# Mutational analysis of a nanobody against a HicB-like antitoxin

Target, a HicB-like antitoxin domain-containing protein from Pseudomonadota: MKYLIAIDPGTDDTAFGVVVPDLPGCFSAGDTVEEAIDNAHEAAKLWLETVIDDGGTVPSASPFSALQIKDDYKGWIWAVINVDLSDYPTKQSAY

Starting nanobody (VHH): EVQLLESGGGEVQPGGSLRLSCAASGFTVSSYLMSWYRQAPGKQREWVSTIFFSGNAFYAESVKGRFTISRDNAKNTLYLQMSSLRAEDTAVYYCARYPKPGPFPTPGSPDVWGQGTLVTVKP

Predicted complex (target, then binder):
């Protein structure tokens, strides 16, 4: 499943902050852009695994055009993460 | 010792306002992603708001436009200003800190939690 992530470049004195817009409450950070992306992948994986464990629905990914219009992300860096949940066991799959 | 201590909870009428405070010790709030969560009776803890290093803030859809997260770096304190309160906002509110980035991947969830402060919005 592919999701867009938005990366706050901050200042020279701060880390990179990350939000996954389609996963409410999914955040991470990194000391470099590469670390921020890797940490966002792990955060998104945990977030999605928690939703599956709770019997919830995996959110659909929004198109970039729907996200880029939001003022919240002005000047932020965009990237794509691919979260593979195909081998994640679910309680429903045990039946 | 790393600690978060929430205060400012109480009873309020519908449409009322409260400001929650979260005093941090043992670390600097501006160096971490900081969040508010809440847990209503019988429900799972849910994300409410997060403030980024830059000061940019994000909100759950259910509170957007009514709640404001902020911090005072001189007091090392996180705030949640709540207005237009509704019965469904009744919950224990928790201050939370995300882990600092490092050379290894970090969890995408908070690593330090406060004890919580109760907000009751009367019917």
């Amino acid at each position: 499943m592919k999701y867009l992530i938005a990366i706050d470049p901050g200042t020279d004195d701060t880390a990179f902050g990350v939000v996954v817009p389609d996963l409410p409450g999914c955040f991470s950070a990194g000391d470099t852009v590469e670390e921020a992306i890797d940490n966002a992948h792990e955060a998104a994986k945990l977030w999605l695994e928690t939703v599956i464990d709770d019997g919830g629905t995996v959110p659909s990914a929004s198109p970039f055009s729907a996200l880029q219009i939001k003022d919240d992300y002005k000047g932020w860096i965009w990237a794509v993460i691919n979260v593979d949940l195909s081998d994640y066991p679910t309680k429903q799959s045990a039946y | 010792e790393v600690q978060l201590l929430e205060s400012g909870g109480g009873e309020v009428q519908p449409g009322g306002s409260l400001r929650l405070s979260c005093a941090a010790s043992g670390f600097t709030v501006s160096s971490y992603l900081m969040s508010w969560y809440r847990q209503a009776p019988g429900k799972q803890r849910e994300w409410v708001s997060t403030i980024f290093f830059s000061g940019n803030a994000f909100y759950a859809e259910s509170v957007k436009g009514r709640f404001t997260i902020s911090r005072d770096n001189a007091k090392n304190t996180l705030y949640l200003q709540m207005s237009s309160l509704r019965a469904e906002d009744t919950a224990v509110y928790y201050c939370a800190r995300y882990p600092k980035p490092g050379p290894f991947p970090t969890p995408g969830s908070p690593d330090v939690w406060g004890q919580g402060t109760l907000v009751t919005v009367k019917p």

The site centred on target strands carrying Asp8, Val19, Phe27 and Ala29, bordered by helical Asn39 and by loops bearing Asp72, Tyr73 and Trp76. The starting binder laid the aromatic side chains of CDR2 across these strands, while CDR3 reached target Gly25, Ala29 and Asn39. Numbering is sequential along each chain and follows no antibody scheme. All structures and binding outcomes were computational predictions, and none was measured.

## F52L

Introducing F52L was predicted to raise binding to the target. Phe52 in the binder's CDR2 had lain against target Asp8, Gly17, Val18, Val19, Phe27 and Trp76, of which leucine retained Asp8, Phe27 and Trp76. The smaller hydrophobic side chain may have fitted more easily, although the contacts alone did not explain the gain. This variant became the incumbent, the design on which further mutations were made.

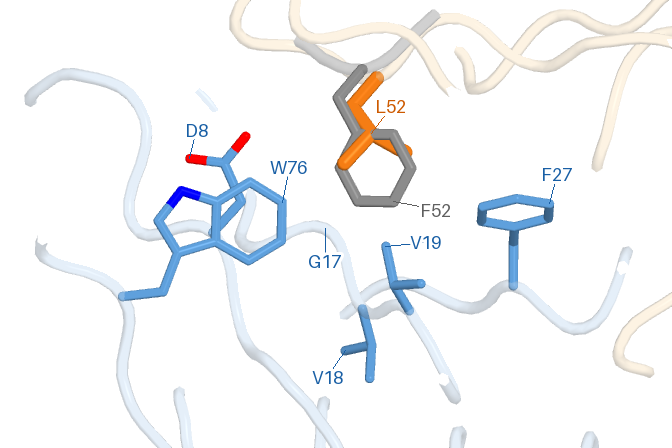
F52L, with the old side chain gray, the new one orange, and target residues including Asp8, Phe27 and Trp76 blue. These views use one predicted model apiece and draw its polar contacts as dashes; the text follows the consensus of the predictions, so the two can differ.

## L33I

All told, the L33I variant bound no differently in the model. Leu33 in CDR1 had rested on target Phe27 and Ser28, whereas isoleucine only grazed Ser28 and Ala29. Binder Thr106 also lost its backbone hydrogen bond to target Asn39, at no evident cost. The incumbent was retained.

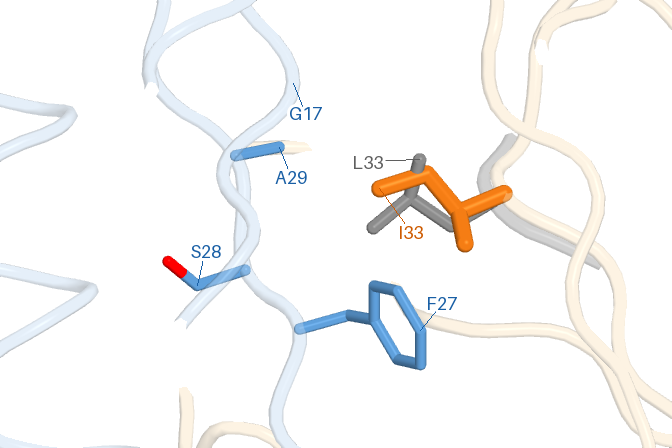
L33I beside target Phe27, Ser28 and Ala29.

## Y98V

The binder bearing Y98V underperformed the incumbent in predicted binding and was dropped. Tyr98 in CDR3 had only brushed target Gly25 and Phe27, and valine made no lasting contact, although binder Pro107 now met target Leu46. The large ring may have mattered more for supporting the loop than for touching the target.

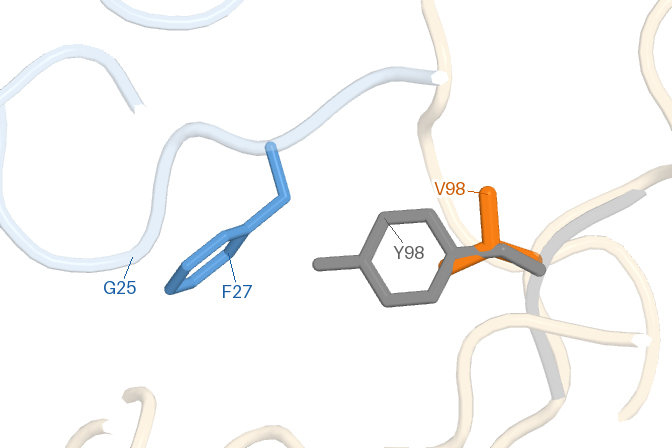
Y98V near target Gly25 and Phe27.

## T50I

The T50I variant was expected to keep the affinity of the incumbent, and did not replace it. Both side chains at binder position 50 lay against target Phe27. The binder shifted, with its Leu52 exchanging target Phe27 for Gly17 and Val19, so the added hydrophobicity appeared to rearrange contacts without net benefit.

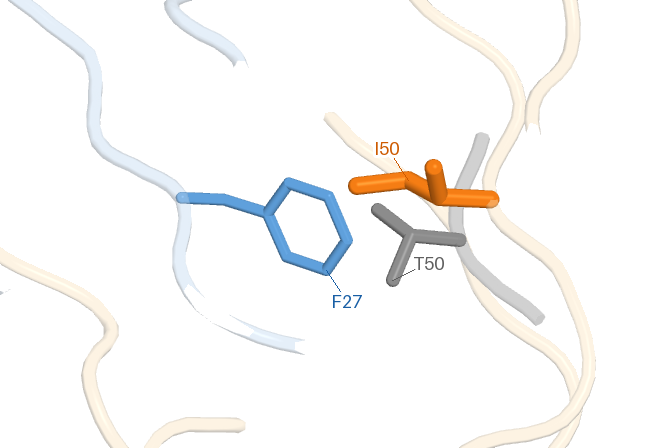
T50I beside target Phe27.

## L33Q

Set against the incumbent, the L33Q variant was modelled as an equivalent binder and was not kept. Glutamine replaced leucine's packing against target Phe27 and Ser28 with a hydrogen bond to the Ser28 backbone. A polar contact apparently served as well here as a nonpolar one.

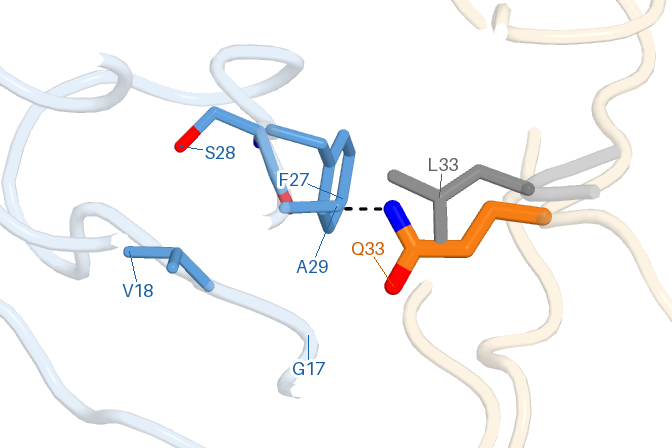
L33Q with target Phe27, Ser28 and Ala29.

## S54K

The binder was altered by S54K, which left its computed grip about as it was. Binder Ser54 had hydrogen-bonded to target Asp8; lysine formed a salt bridge with that carboxylate and reached target Gly10. Binder Asn56 lost its own bond to Asp8, possibly offsetting the new charge pair. The incumbent stood.

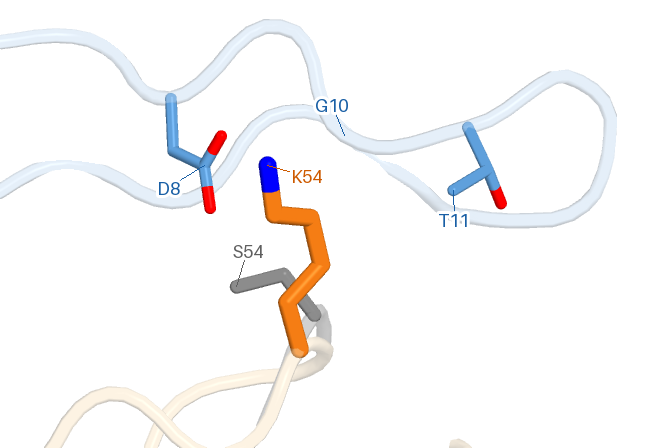
S54K near target Asp8, Gly10 and Thr11.

## F58H

Introducing F58H lowered predicted binding, and the mutation was discarded. Binder Phe58 had spanned target Val19, Phe27, Asp72, Tyr73 and Trp76, while histidine held only Val19 and Phe27. The polar imidazole may have been poorly accommodated in this largely hydrophobic patch.

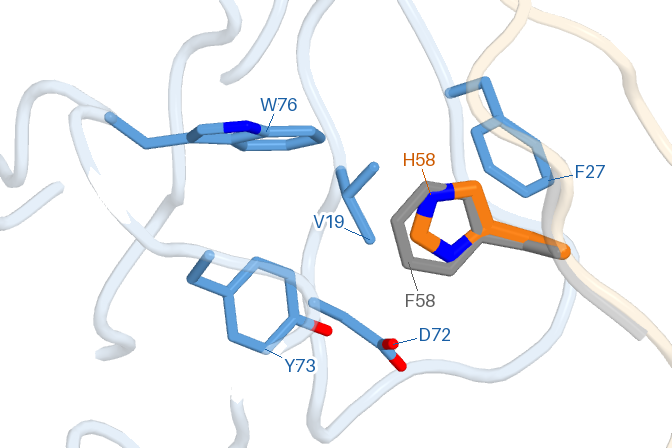
F58H among target Val19, Phe27, Asp72, Tyr73 and Trp76.

## N56H+T106G

All told, the N56H+T106G variant was predicted to bind more strongly, and it became the incumbent. Binder Asn56 had bonded to target Asp8 and touched Trp76; histidine kept Trp76, leaned on Asp72 and hydrogen-bonded to its backbone. Glycine at binder position 106 gave up threonine's backbone bond to target Asn39 and merely skimmed Gly25.

The binder also repositioned. Its Ser54 backbone bonded to target Asp8, its Gly102 paired backbone to backbone with target Ala29, and its Pro103 settled against target Asn39. Glycine's flexibility may have let CDR3 reseat, but neither mutation was tested alone.

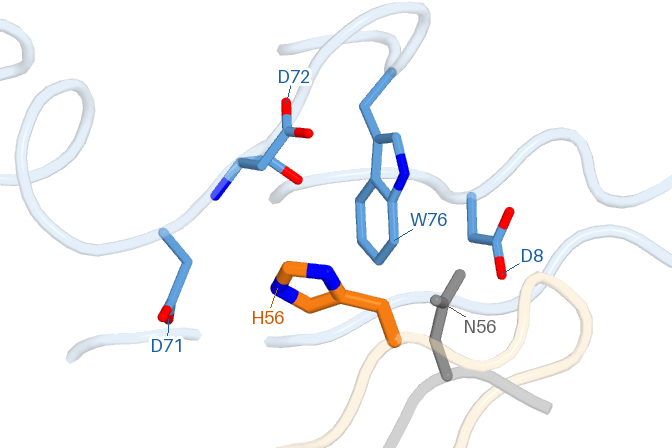
N56H with target Asp8, Asp72 and Trp76.

## P105W

The binder bearing P105W was computed to underperform the incumbent and was set aside. Pro105 in CDR3 had sat against Ala43, Leu46 and Trp47 of the target helix. Tryptophan lost Ala43 but added target Gly25 and a hydrogen bond to target Thr50. Proline's compact, rigid ring was perhaps worth more than this wider reach.

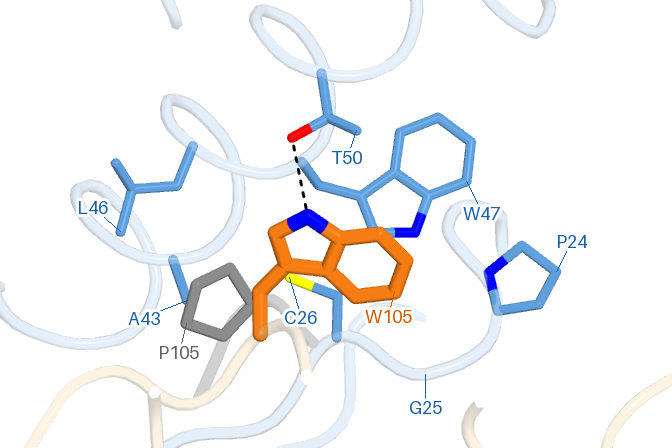
P105W near target Gly25, Ala43, Leu46, Trp47 and Thr50.

## F53L+F104I

The F53L+F104I variant was predicted to lose a great deal of affinity and was rejected. Binder Phe53 had covered target Thr14 through Gly17 and Ala29, whereas leucine reached only Thr14 and Ala15. Binder Phe104 had lain along target Phe27, Ser28 and Ala29, sharing a main-chain hydrogen bond with Phe27; isoleucine made no stable contact. Losing this hold on the strand was a plausible cause, though the two mutations were not separated.

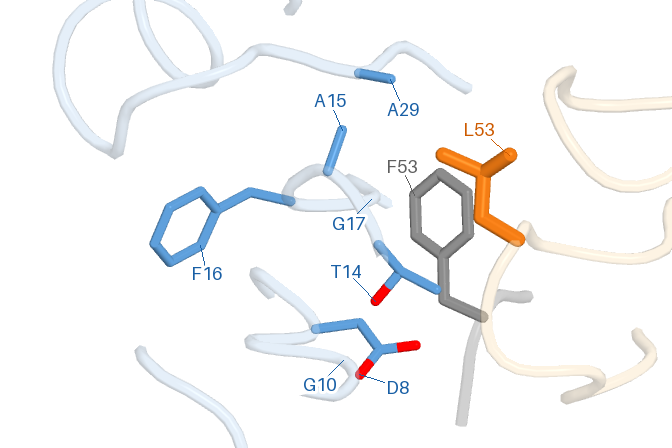
F53L beside target Thr14 through Gly17 and Ala29.

## P101R

Set against the incumbent, the P101R variant was a stronger binder in the model and was carried forward. Pro101 in CDR3 had touched target Gly30 and Glu35. Arginine formed salt bridges with target Asp31 and Glu35, and binder Leu33 regained contact with target Phe27. A long, positive side chain probably complemented this acidic patch.

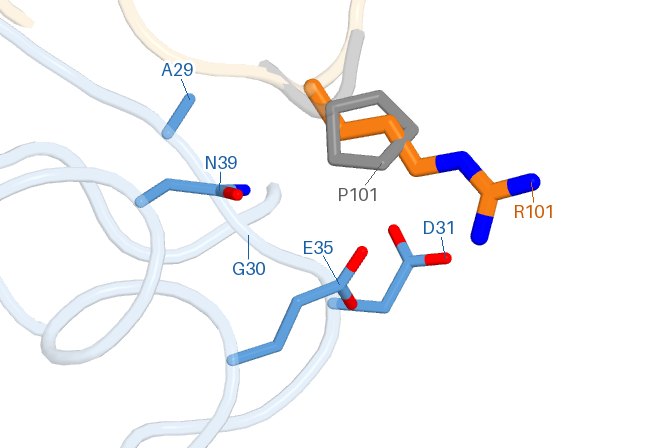
P101R with target Gly30, Asp31 and Glu35.

## F58S+R101T

The binder was altered by F58S+R101T, and its predicted grip stayed about the same. Binder Ser58 kept only target Phe27 of the ring's former partners, and binder Thr101 traded the salt bridges for packing against target Ala29 and Gly30. Binder Leu52 picked up target Val19, but the contacts did not readily explain why such losses were tolerated. The incumbent kept Phe58 and Arg101.

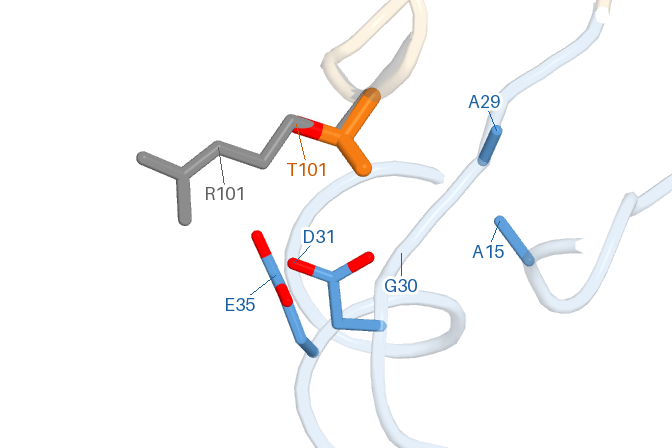
R101T near target Ala29, Gly30, Asp31 and Glu35.

## P103L

Introducing P103L was predicted to lower binding sharply, so proline was retained. Leucine met the same target helix residues as proline: Asn39, Glu42 and Ala43. Elsewhere, binder Phe53 and Ser54 lost their backbone bonds to target Asp8. The local contacts did not account for the drop, suggesting that proline set a loop shape on which the wider interface depended.

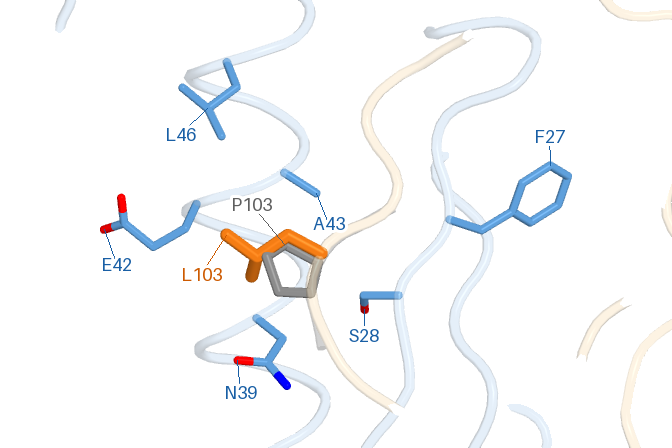
P103L against target Asn39, Glu42 and Ala43.

## P103G

All told, the P103G variant bound more weakly in the model and was not adopted. Glycine replaced proline's packing against the helix with glancing contacts to target Phe27, Ser28, Asn39 and Ala43, and binder Phe53 lost its backbone bond to target Asp8. With both a larger and a smaller residue disfavored, proline's constrained ring seemed to be the useful feature.

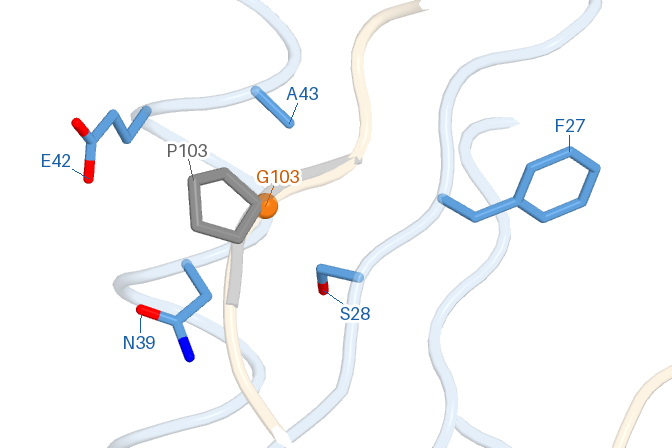
P103G among target Phe27, Ser28, Asn39, Glu42 and Ala43.

## S54F

The binder bearing S54F was predicted to perform like the incumbent, which remained in place. Phenylalanine gave up serine's side-chain and backbone hydrogen bonds to target Asp8 and rested on target Gly10. Those bonds therefore appeared replaceable.

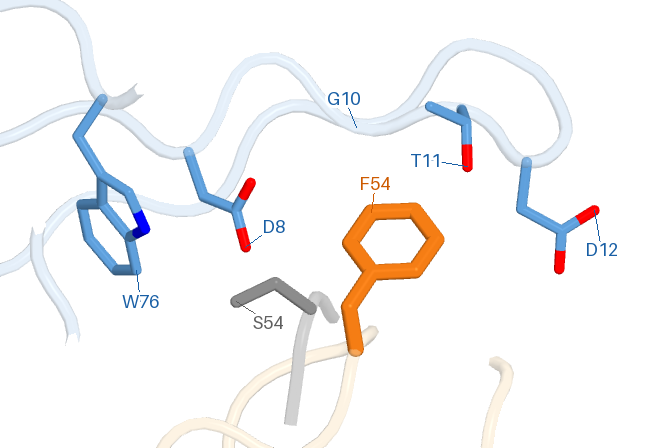
S54F near target Asp8, Gly10 and Thr11.

## S30K+G102S

The S30K+G102S variant was expected to suffer a large loss of affinity and was discarded. Binder Ser30 had scarcely reached target Thr14, and lysine found no consistent partner. Serine at binder position 102 lost glycine's main-chain bond with target Ala29 and only brushed Asn39. The binder moved, and CDR2 lost its backbone bonds to target Asp8. Glycine may have permitted a close approach to the strand, although a contribution from S30K could not be excluded.

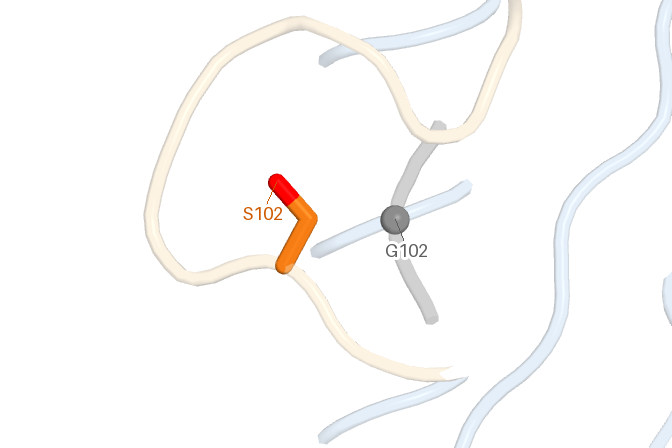
G102S, with the old binder laid onto the new pose and no target residue close enough to be drawn.

## F53A

Set against the incumbent, the F53A variant was computed to be an equivalent binder and was not kept. Alanine retained only target Thr14 from the ring's broad footprint and lost the backbone bond to target Asp8. The contacts did not explain this tolerance, which pointed indirectly to F104I as the costlier part of F53L+F104I.

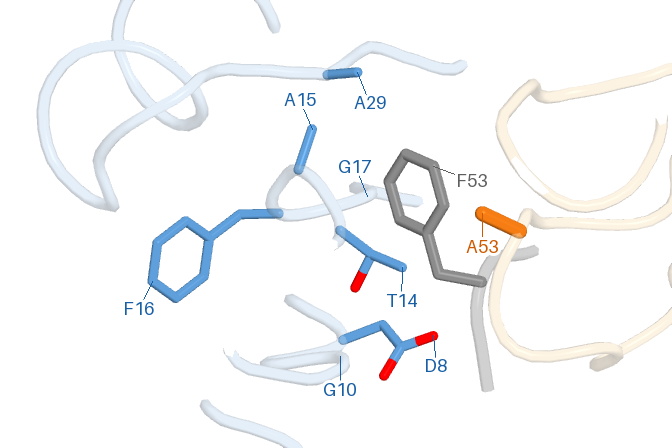
F53A beside target Asp8, Thr14 through Gly17 and Ala29.

## F58W+P103R

The binder was altered by F58W+P103R, which greatly loosened its modelled grip. Binder Trp58 kept phenylalanine's partners and added target Asp72. Binder Arg103 abandoned proline's helix contacts for a salt bridge with target Asp31, and the binding orientation shifted. The result agreed with the other replacements of Pro103, though tryptophan's effect was not isolated. Neither mutation was kept.

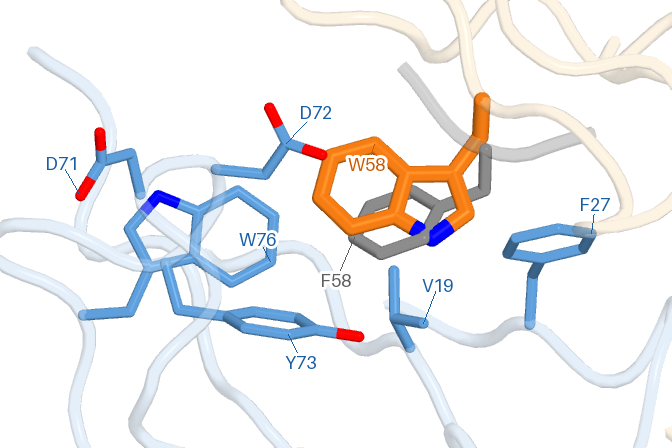
F58W among target Val19, Phe27, Asp72, Tyr73 and Trp76.

## L33F

Introducing L33F was predicted to leave binding essentially intact. Binder Leu33 had touched only target Phe27, while phenylalanine also reached Gly17, Ser28 and Ala29. Binder Leu52 and Phe53 lost interactions with target Asp8, perhaps cancelling the extra packing. The incumbent was unchanged.

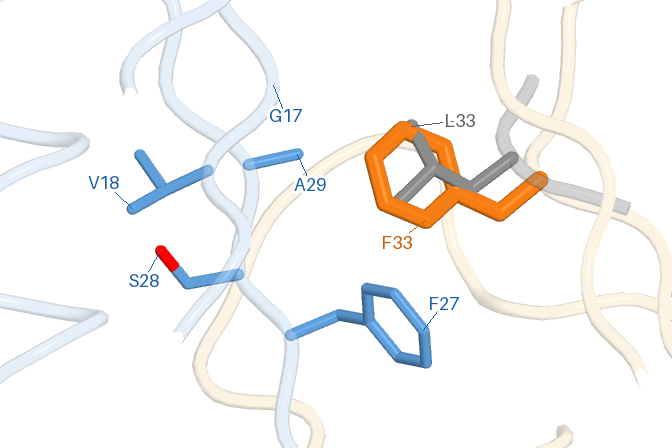
L33F with target Gly17, Phe27, Ser28 and Ala29.

## F52L+N56H+P101R+T106G

The best design overall carried F52L+N56H+P101R+T106G. It was predicted to bind far better than the starting nanobody, and its interface was modelled with confidence.

Final sequence: EVQLLESGGGEVQPGGSLRLSCAASGFTVSSYLMSWYRQAPGKQREWVSTILFSGHAFYAESVKGRFTISRDNAKNTLYLQMSSLRAEDTAVYYCARYPKRGPFPGPGSPDVWGQGTLVTVKP

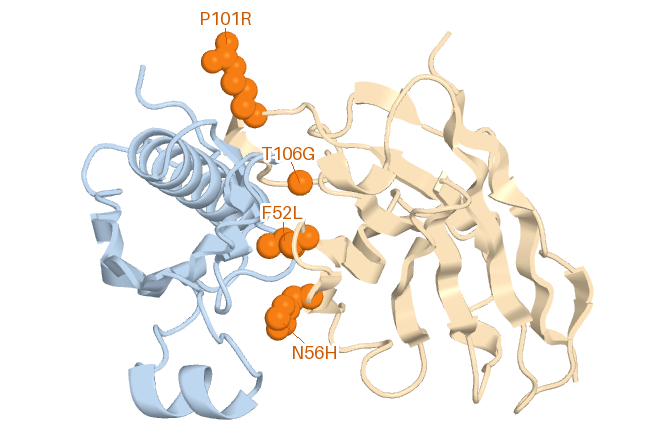
The final complex, with the target pale blue, the binder pale orange and the side chains that differ from the start shown as orange spheres.

The predictions favored a CDR3 that fitted closely against the target's strand and helix. Binder Gly102 and Phe104 paired with the backbone of target Ala29 and Phe27, while binder Pro103 and Pro105 presented compact, rigid rings to the helix. Single mutations supported keeping both prolines and Tyr98; the case for glycine at 102 and an aromatic ring at 104 rested on paired mutations. At binder position 101, arginine facing target Asp31 and Glu35 was preferred to proline, although threonine sufficed alongside F58S.

In CDR2, the predictions favored leucine over phenylalanine at 52, and histidine at 56 together with glycine at CDR3 position 106. Binder Phe58 suited the hydrophobic patch around target Val19 and Trp76 better than histidine, without being indispensable. Binder positions 33, 50, 53 and 54 accepted the single mutations tried but gained nothing from them. The changes to avoid were chiefly replacements within binder residues 102 to 105, even those offering extra packing, a hydrogen bond or a salt bridge.